# Mutations in a minibinder against a Listeria nucleoside phosphatase

The target was the nucleoside triphosphate/diphosphate phosphatase of Listeria monocytogenes serotype 4b.

Target sequence: MYLPKEKEIIQIKSYKHNGKLHRTWKKTVVLKSTENIIIGGNDHTLVVEADGRKWVTREPSICYFHSDYWFNVISMIREDGIYHYCNLGTPFAVDEQALKYIDYDLDIKVFPDGRFHLLDEGEYEQHRRQMKYPDSIDRILRHNVDVLSHWILDKKGPFSPDYIDIWYEKYKEYR

Starting binder sequence: HLSPSDRRRKILREKRDMAPIIKDILESVKALFNRVARLQRQLARDDGDDEARASAEFFQSIIRAVLAFVERKGKRYDLPAHVRRVARRLFG

Modelled complex:
């Protein structure tokens, strides 16, 4: 199994169920790298969308990937607080250039006050029909929505109060 | 700190809860592997199809990551041998 090194710059690539590249974050600094957990940081990184449109992120972000879970968490550091964008998708795979996963459309947005919403259920049902997601994947995703909801409520992992203090400080050191 | 008997009960509950998840994960791997097999047949007809080759390699890498989870949980919860053999057969 390949493990990127701390301080290494990697790309993050999400794909859809049909194998099409969906979104690329061009530069992410590796802050933690173990067999089970990769944490990265980026700021003002180039993002390339499926249709080729490009844009640049506007705030620091800390991203969290765990090999046991069918979600990943992008924590955005804004003036009014920390927002978490949690993508439902496969566990990650990583090689020399990129961390990769399949994005399964559903996401959870977490606000600084702790409120959270499941988003994009309509898009999910459309893609599920079009790309014929197996029922087993739907069940895995629904289970992981429940797991993720409990992590948010229990302030576990990337939702803990000290998470940003620890990893944003390391990002600032490594960048 | 849990006592030995409390720790054992916790593990048995986790095993019970994990079994249907593992079954669903293995079914998802079979579906993804079928996509790999289709791409491999496509490559047998056109070995120069770089897009199909990259897609097959991508799906194989995702499948390996998902099966690594099954292997870790199989060891932790002493899951049935047939569950572990199915995982190995798909990629062994």
């Amino acid at each position: 199994m390949y493990l990127p090194k701390e301080k290494e710059i990697i790309q993050i690539k999400s794909y859809k169920h049909n194998g099409k590249l969906h979104r690329t974050w061009k530069k992410t600094v590796v802050l933690k790298s173990t067999e089970n957990i990769i944490i990265g940081g980026n700021d003002h990184t180039l993002v390339v969308e499926a249709d080729g449109r490009k844009w640049v992120t506007r705030e620091p972000s800390i991203c969290y990937f765990h090999s046991d879970y069918w979600f990943n968490v992008i924590s955005m550091i804004r003036e009014d607080g920390i927002y978490h964008y949690c993508n439902l998708g496969t566990p990650f795979a990583v090689d020399e250039q990129a961390l990769k996963y399949i994005d399964y459309d559903l996401d959870i947005k977490v606000f600084p006050d702790g409120r959270f919403h499941l988003l994009d259920e309509g898009e999910y049902e459309q893609h599920r029909r079009q790309m014929k997601y197996p029922d087993s994947i739907d069940r895995i995703l629904r289970h992981n929505v429940d797991v993720l909801s409990h992590w948010i409520l229990d302030k576990k992992g990337p939702f803990s109060p000290d998470y940003i203090d620890i990893w944003y400080e390391k990002y600032k050191e490594y960048r | 700190h849990l006592s030995p008997s409390d720790r054992r009960r916790k593990i048995l509950r986790e095993k019970r809860d994990m079994a249907p998840i593992i079954k669903d994960i293995l079914e998802s791997v079979k579906a993804l592997f079928n996509r790999v097999a289709r791409l491999q047949r496509q490559l047998a007809r056109d070995d120069g199809d770089d897009e199909a080759r990259a897609s097959a390699e991508f799906f194989q890498s995702i499948i390996r990551a998902v099966l690594a989870f099954v292997e870790r949980k199989g060891k932790r919860y002493d899951l049935p041998a047939h569950v572990r053999r199915v995982a190995r057969r798909l990629f062994g």

All structures and binding effects were computed rather than measured, and experiments might show otherwise.

## p.Phe59Tyr/p.Ile62Met/p.Val66Leu

The starting binder was the first incumbent, or best design so far. On its second helix, Phe59 touched target Gly19 and Ile102, Ile62 touched target Thr90, Tyr101 and Ile102, and Val66 met target Trp70. The three mutations probably left the modelled binder holding the target far less tightly.

Tyr59 hydrogen-bonded to the target backbone from His17 to Gly19, Met62 added target Ala93, and Leu66 kept its partner. Positions 62 and 66 may suit compact, β-branched side chains, but no mutation was isolated.

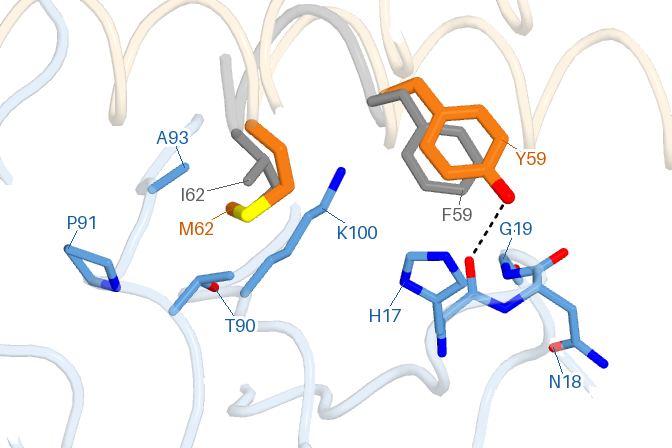
p.Ile62Met/p.Phe59Tyr, with old side chains gray, new ones orange and target residues, including Gly19, Thr90 and Ala93, blue. The close-ups each come from a single predicted structure, whose polar contacts are dashed; the description keeps to bonds found in a majority of the models.

## p.Ala31Trp/p.Arg35Ser

On the binder's first helix, Ala31 rested on target Pro134, and Arg35 grazed target His17 and Asn18. With both mutations in place, the binder was predicted to underperform the incumbent.

Trp31 added target His17, Ser35 made no lasting contact, and binder Glu27 lost its salt bridge to target Arg139. The bulky indole may have shifted the helix.

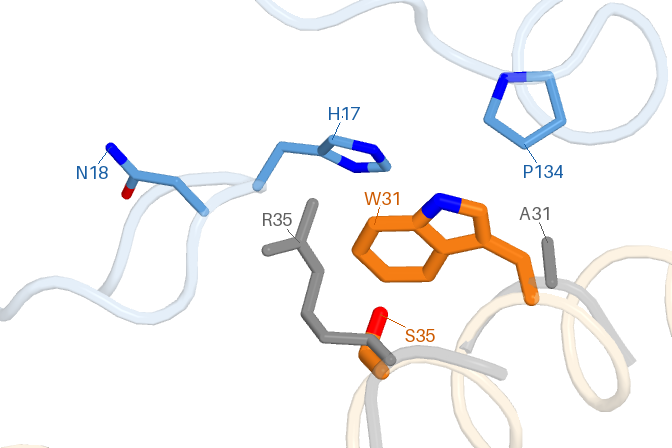
p.Ala31Trp/p.Arg35Ser beside target His17, Asn18 and Pro134.

## p.Ser28Phe

Binder Ser28, on helix 1, touched target Ile137 and hydrogen-bonded through its backbone to target Ser136. Swapped into the incumbent, phenylalanine slightly boosted predicted binding and was carried forward.

Phe28 kept those contacts and reached target Trp70, Thr90, Tyr104 and Ile140. Its ring probably filled a largely hydrophobic hollow that serine had left empty.

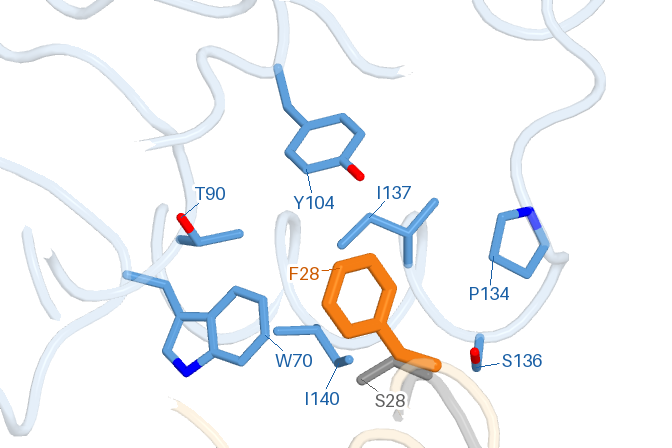
p.Ser28Phe among target Trp70, Thr90, Tyr104 and Ile137.

## p.Leu32His

Binder Leu32, one turn further along, only brushed target His17. Histidine seemed unfavorable to modelled binding and was dropped.

His32 lay loosely against target His17, Ile102, Tyr104 and Ile137, and the binder's backbone hydrogen bonds to target Ser136 disappeared. A polar imidazole probably suited these mostly nonpolar neighbors poorly.

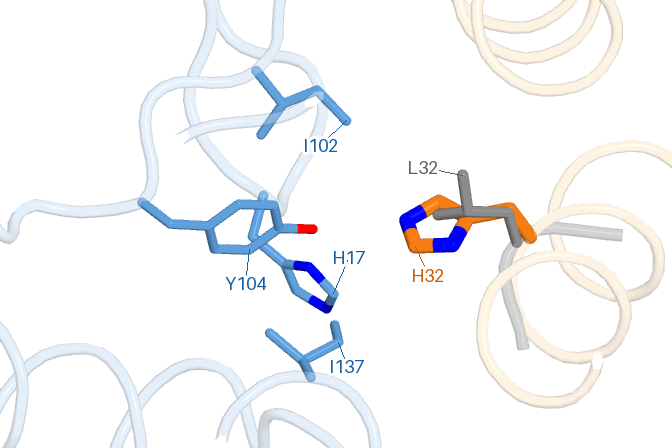
p.Leu32His near target His17, Ile102, Tyr104 and Ile137.

## p.Asp24Ala/p.Ile62Met/p.Phe69Tyr

Binder Asp24 touched target Ser136 and Ile140 and formed a salt bridge with Arg139. Binder Ile62 lay against target Thr90, Tyr101 and Ile102, and binder Phe69 against target Asp68. The mutant was predicted to bind far less tightly than the incumbent.

Ala24 lost the salt bridge, Tyr69 kept its partner, and Met62 traded target Thr90 for Ala93 and Lys100. Methionine at 62 had again accompanied a large loss, suggesting a poor fit without proving it.

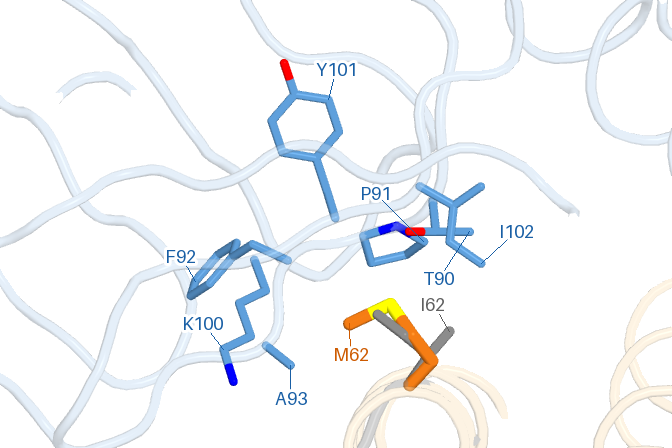
p.Ile62Met near target Thr90, Ala93, Lys100 and Ile102.

## p.Asp24Ala/p.Ile25Ala

On helix 1, Asp24 paired with target Arg139, while Ile25 touched target Trp70 and Ile140. With two alanines in place, the binder was predicted to outbind the incumbent, and replaced it.

Ala24 still touched target Ser136 and Ile140, Ala25 made only glancing contact, and both salt bridges to target Arg139 were gone. The contacts did not explain the gain, although smaller side chains may have let the helix settle.

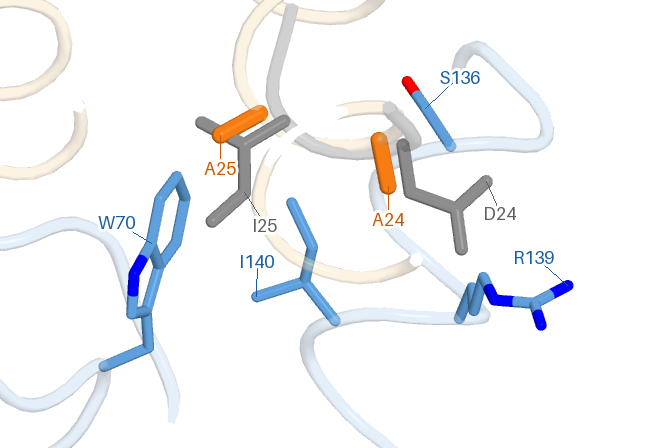
p.Asp24Ala/p.Ile25Ala facing target Trp70, Ser136, Arg139 and Ile140.

## p.Phe58Leu/p.Phe59Thr

On helix 2, Phe58 contacted target Tyr15, Lys100 and Ile102, and Phe59 contacted target Gly19 and Ile102. Introduced into the incumbent, the pair did not appreciably alter predicted binding and was not kept.

Leu58 held target Tyr15 and Lys100, whereas Thr59 disengaged. Neither aromatic ring appeared essential, perhaps because leucine preserved enough nonpolar contact.

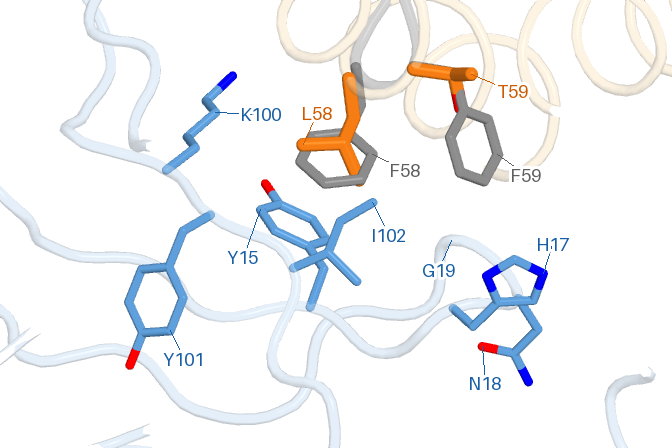
p.Phe58Leu/p.Phe59Thr beside target Tyr15, Gly19, Lys100 and Ile102.

## p.Ala31Tyr/p.Arg35Glu/p.Ala37Glu

On helix 1, Ala31 touched target Pro134, Arg35 hydrogen-bonded to target His17, and Ala37 had no stable partner. The mutations seemed inconsequential for modelled binding, and the incumbent stayed.

Tyr31 kept the proline contact and hydrogen-bonded to target His17, while neither glutamate engaged. Tyrosine may have made up for the lost arginine, or that contact mattered little.

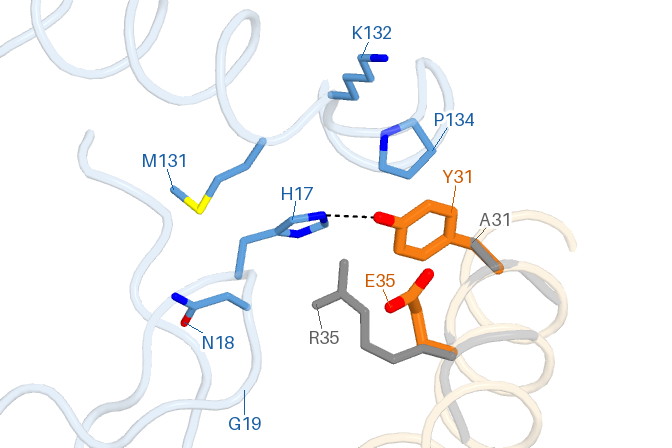
p.Ala31Tyr/p.Arg35Glu near target His17, Asn18 and Pro134.

## p.Ile21Leu/p.Glu27Ser/p.Phe28Thr

On helix 1, Ile21 touched target His143, Glu27 grazed target Ser136, and Phe28 sat among target Trp70, Thr90, Tyr104 and Ile137. The mutations probably left the modelled binder holding less tightly, and were discarded.

Leu21 added target Arg139 and Ile140, and Ser27 hydrogen-bonded to target Ser136, but Thr28 retained only target Trp70. Emptying the hollow was the likeliest cause, though it was not tested alone.

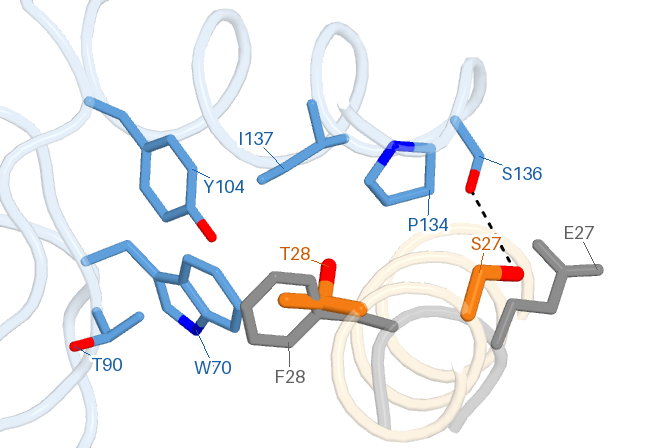
p.Phe28Thr/p.Glu27Ser near target Trp70, Tyr104 and Ser136.

## p.Ala25Thr/p.Arg35Glu/p.Ala54Arg

In the binder, Ala25 skimmed target Trp70 and Ile140, Arg35 bonded to target His17, and Ala54 on helix 2 lacked a partner. With these mutations in place, the binder appeared to match the incumbent in predicted binding, and was not adopted.

Thr25 remained marginal, and neither Glu35 nor Arg54 held a contact. The bonds to target His17 probably contributed little.

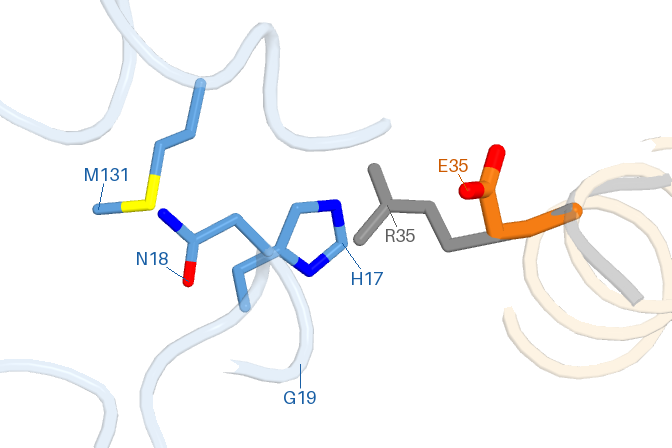
p.Arg35Glu beside target His17, Asn18, Gly19 and Met131.

## p.Ala31Val/p.Asp50Glu/p.Lys73Gln

Binder Ala31 touched target Pro134; on helix 2, Asp50 had no lasting contact and Lys73 leaned on target Asp68. Swapped into the incumbent, the three mutations slightly boosted predicted binding and were all retained.

Val31 stayed on the proline, Glu50 remained free, and Gln73 hydrogen-bonded to target Asp68. Either that bond or valine's larger nonpolar surface could have helped.

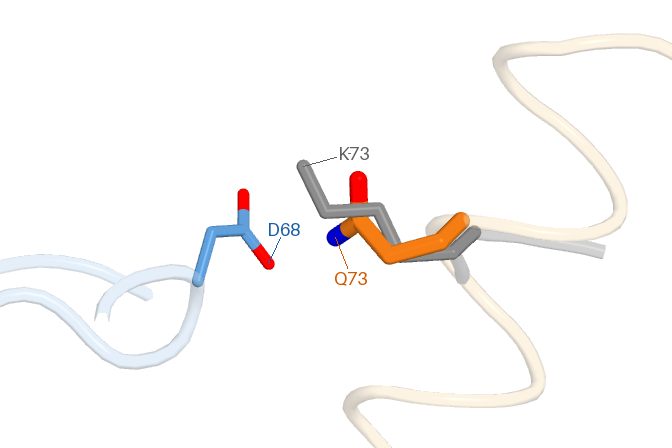
p.Lys73Gln beside target Asp68.

## p.Ile21Asn/p.Phe58Tyr/p.Arg72His

Binder Ile21 touched target Ile140 and His143, and binder Phe58 touched target Tyr15, Gly19, Lys100 and Ile102. On helix 2, Arg72 hydrogen-bonded to target Ser67 and formed a salt bridge with target Asp68. The combination seemed highly unfavorable to modelled binding and was rejected.

The mutant could not be placed reliably on the target, so no contacts explained the loss. Disturbing three separate patches at once may have been too much.

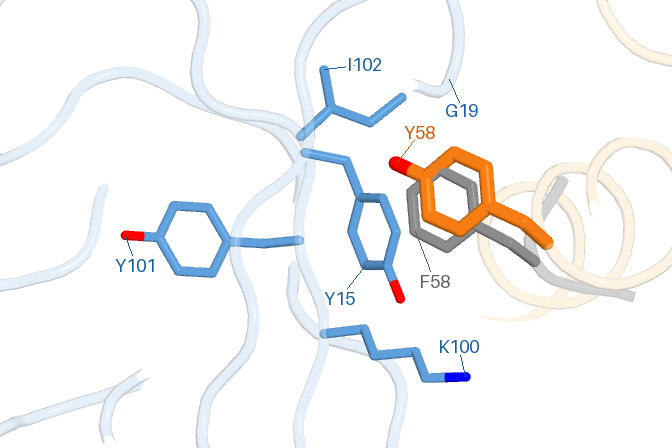
p.Phe58Tyr with target Tyr15, Gly19, Lys100 and Ile102.

## p.Ala25Thr/p.Arg35Glu

Binder Ala25 lightly touched target Trp70 and Ile140, and binder Arg35 hydrogen-bonded to target His17. The mutant was predicted to bind about as tightly as the incumbent, which remained.

Thr25 now rested on target Trp70, while Glu35 lost the histidine, again suggesting that the arginine was dispensable.

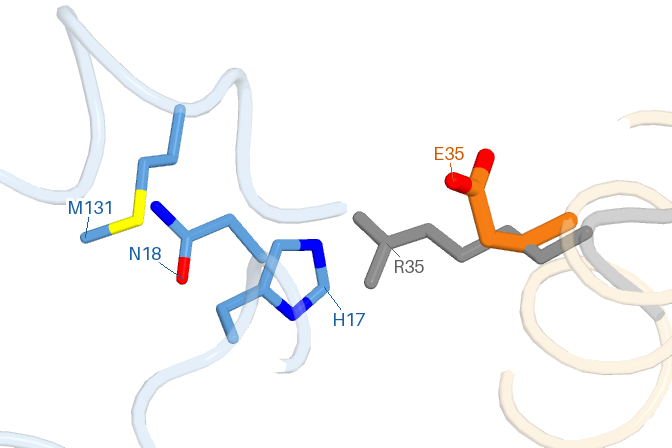
p.Arg35Glu near target His17, Asn18 and Met131.

## p.Ile21Gln/p.Arg72Phe

Binder Ile21 contacted target Ile140 and His143, and binder Arg72 made polar bonds to target Ser67 and Asp68. With both replaced, the binder appeared to equal the incumbent in predicted binding, without displacing it.

Gln21 kept only target His143, and Phe72 lay against target Asp68. A new salt bridge between binder Glu51 and target Lys20 may have offset the lost bonds.

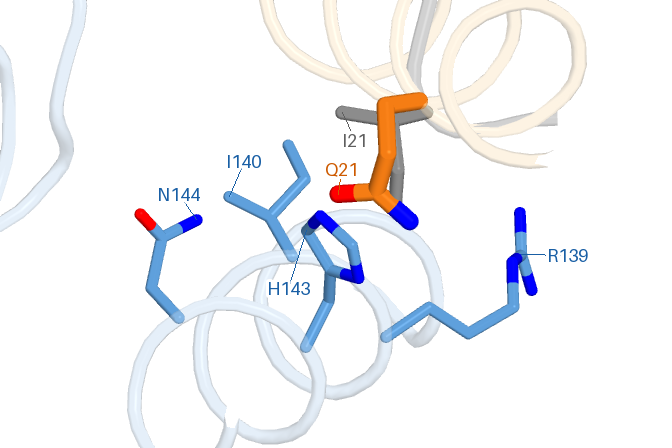
p.Ile21Gln facing target Arg139, Ile140 and His143.

## p.Leu12Glu/p.Arg35Glu/p.Phe59Tyr

In the binder, Leu12 on helix 1 had no stable partner, Arg35 bonded to target His17, and Phe59 touched target Gly19. Placed in the incumbent, the mutations left predicted binding essentially unaltered and were not kept.

Neither glutamate engaged, while Tyr59 hydrogen-bonded to the target backbone from His17 to Gly19, perhaps merely replacing bonds to water. Its tolerance here pointed to Met62 or Leu66 as the first mutant's liability.

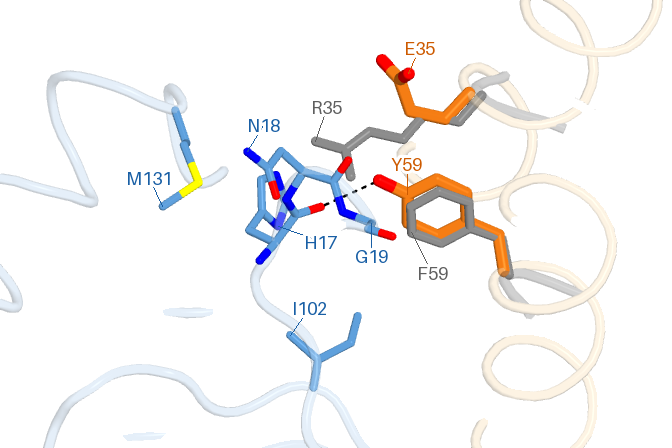
p.Phe59Tyr/p.Arg35Glu beside target His17, Asn18 and Gly19.

## p.Ile21Leu

Binder Ile21 lay against Ile140 and His143 on a target helix. Leucine seemed inconsequential for modelled binding, and the incumbent stood.

Leu21 kept both partners, so this patch probably accepted either branching pattern.

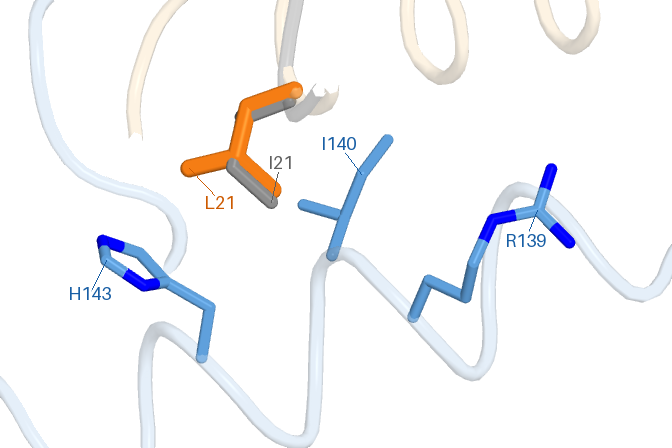
p.Ile21Leu facing target Arg139, Ile140 and His143.

## The best design and the target's preferences

The best design carried p.Asp24Ala/p.Ile25Ala/p.Ser28Phe/p.Ala31Val/p.Asp50Glu/p.Lys73Gln and was predicted to bind far better than the start.

Final binder sequence: HLSPSDRRRKILREKRDMAPIIKAALEFVKVLFNRVARLQRQLARDDGDEEARASAEFFQSIIRAVLAFVERQGKRYDLPAHVRRVARRLFG

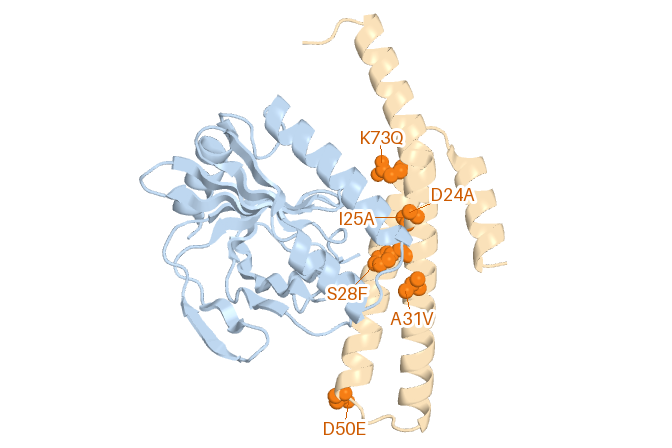
The final complex, with the target pale blue, the binder pale orange and side chains that differ from the start as orange spheres.

The predictions favored a hydrophobic center: an aromatic ring at binder position 28 among target Trp70, Thr90, Tyr104 and Ile137, with β-branched binder Ile62 on target Thr90, Tyr101 and Ile102, and binder Val66 on target Trp70. They also favored small side chains at binder positions 24 and 25, facing target Ile140, even at the cost of salt bridges.

Around that center, binder Val31 met target Pro134, binder Phe58 supplied nonpolar contact with target Tyr15 and Lys100, and binder Phe69, Arg72 and Gln73 engaged target Asp68. Binder positions 21, 35, 58, 59 and 72 each tolerated some substitution. The predictions argued against histidine at 32 and, less certainly because other mutations came with them, against threonine at 28, tryptophan at 31, methionine at 62, leucine at 66, and the combination of Asn21, Tyr58 and His72.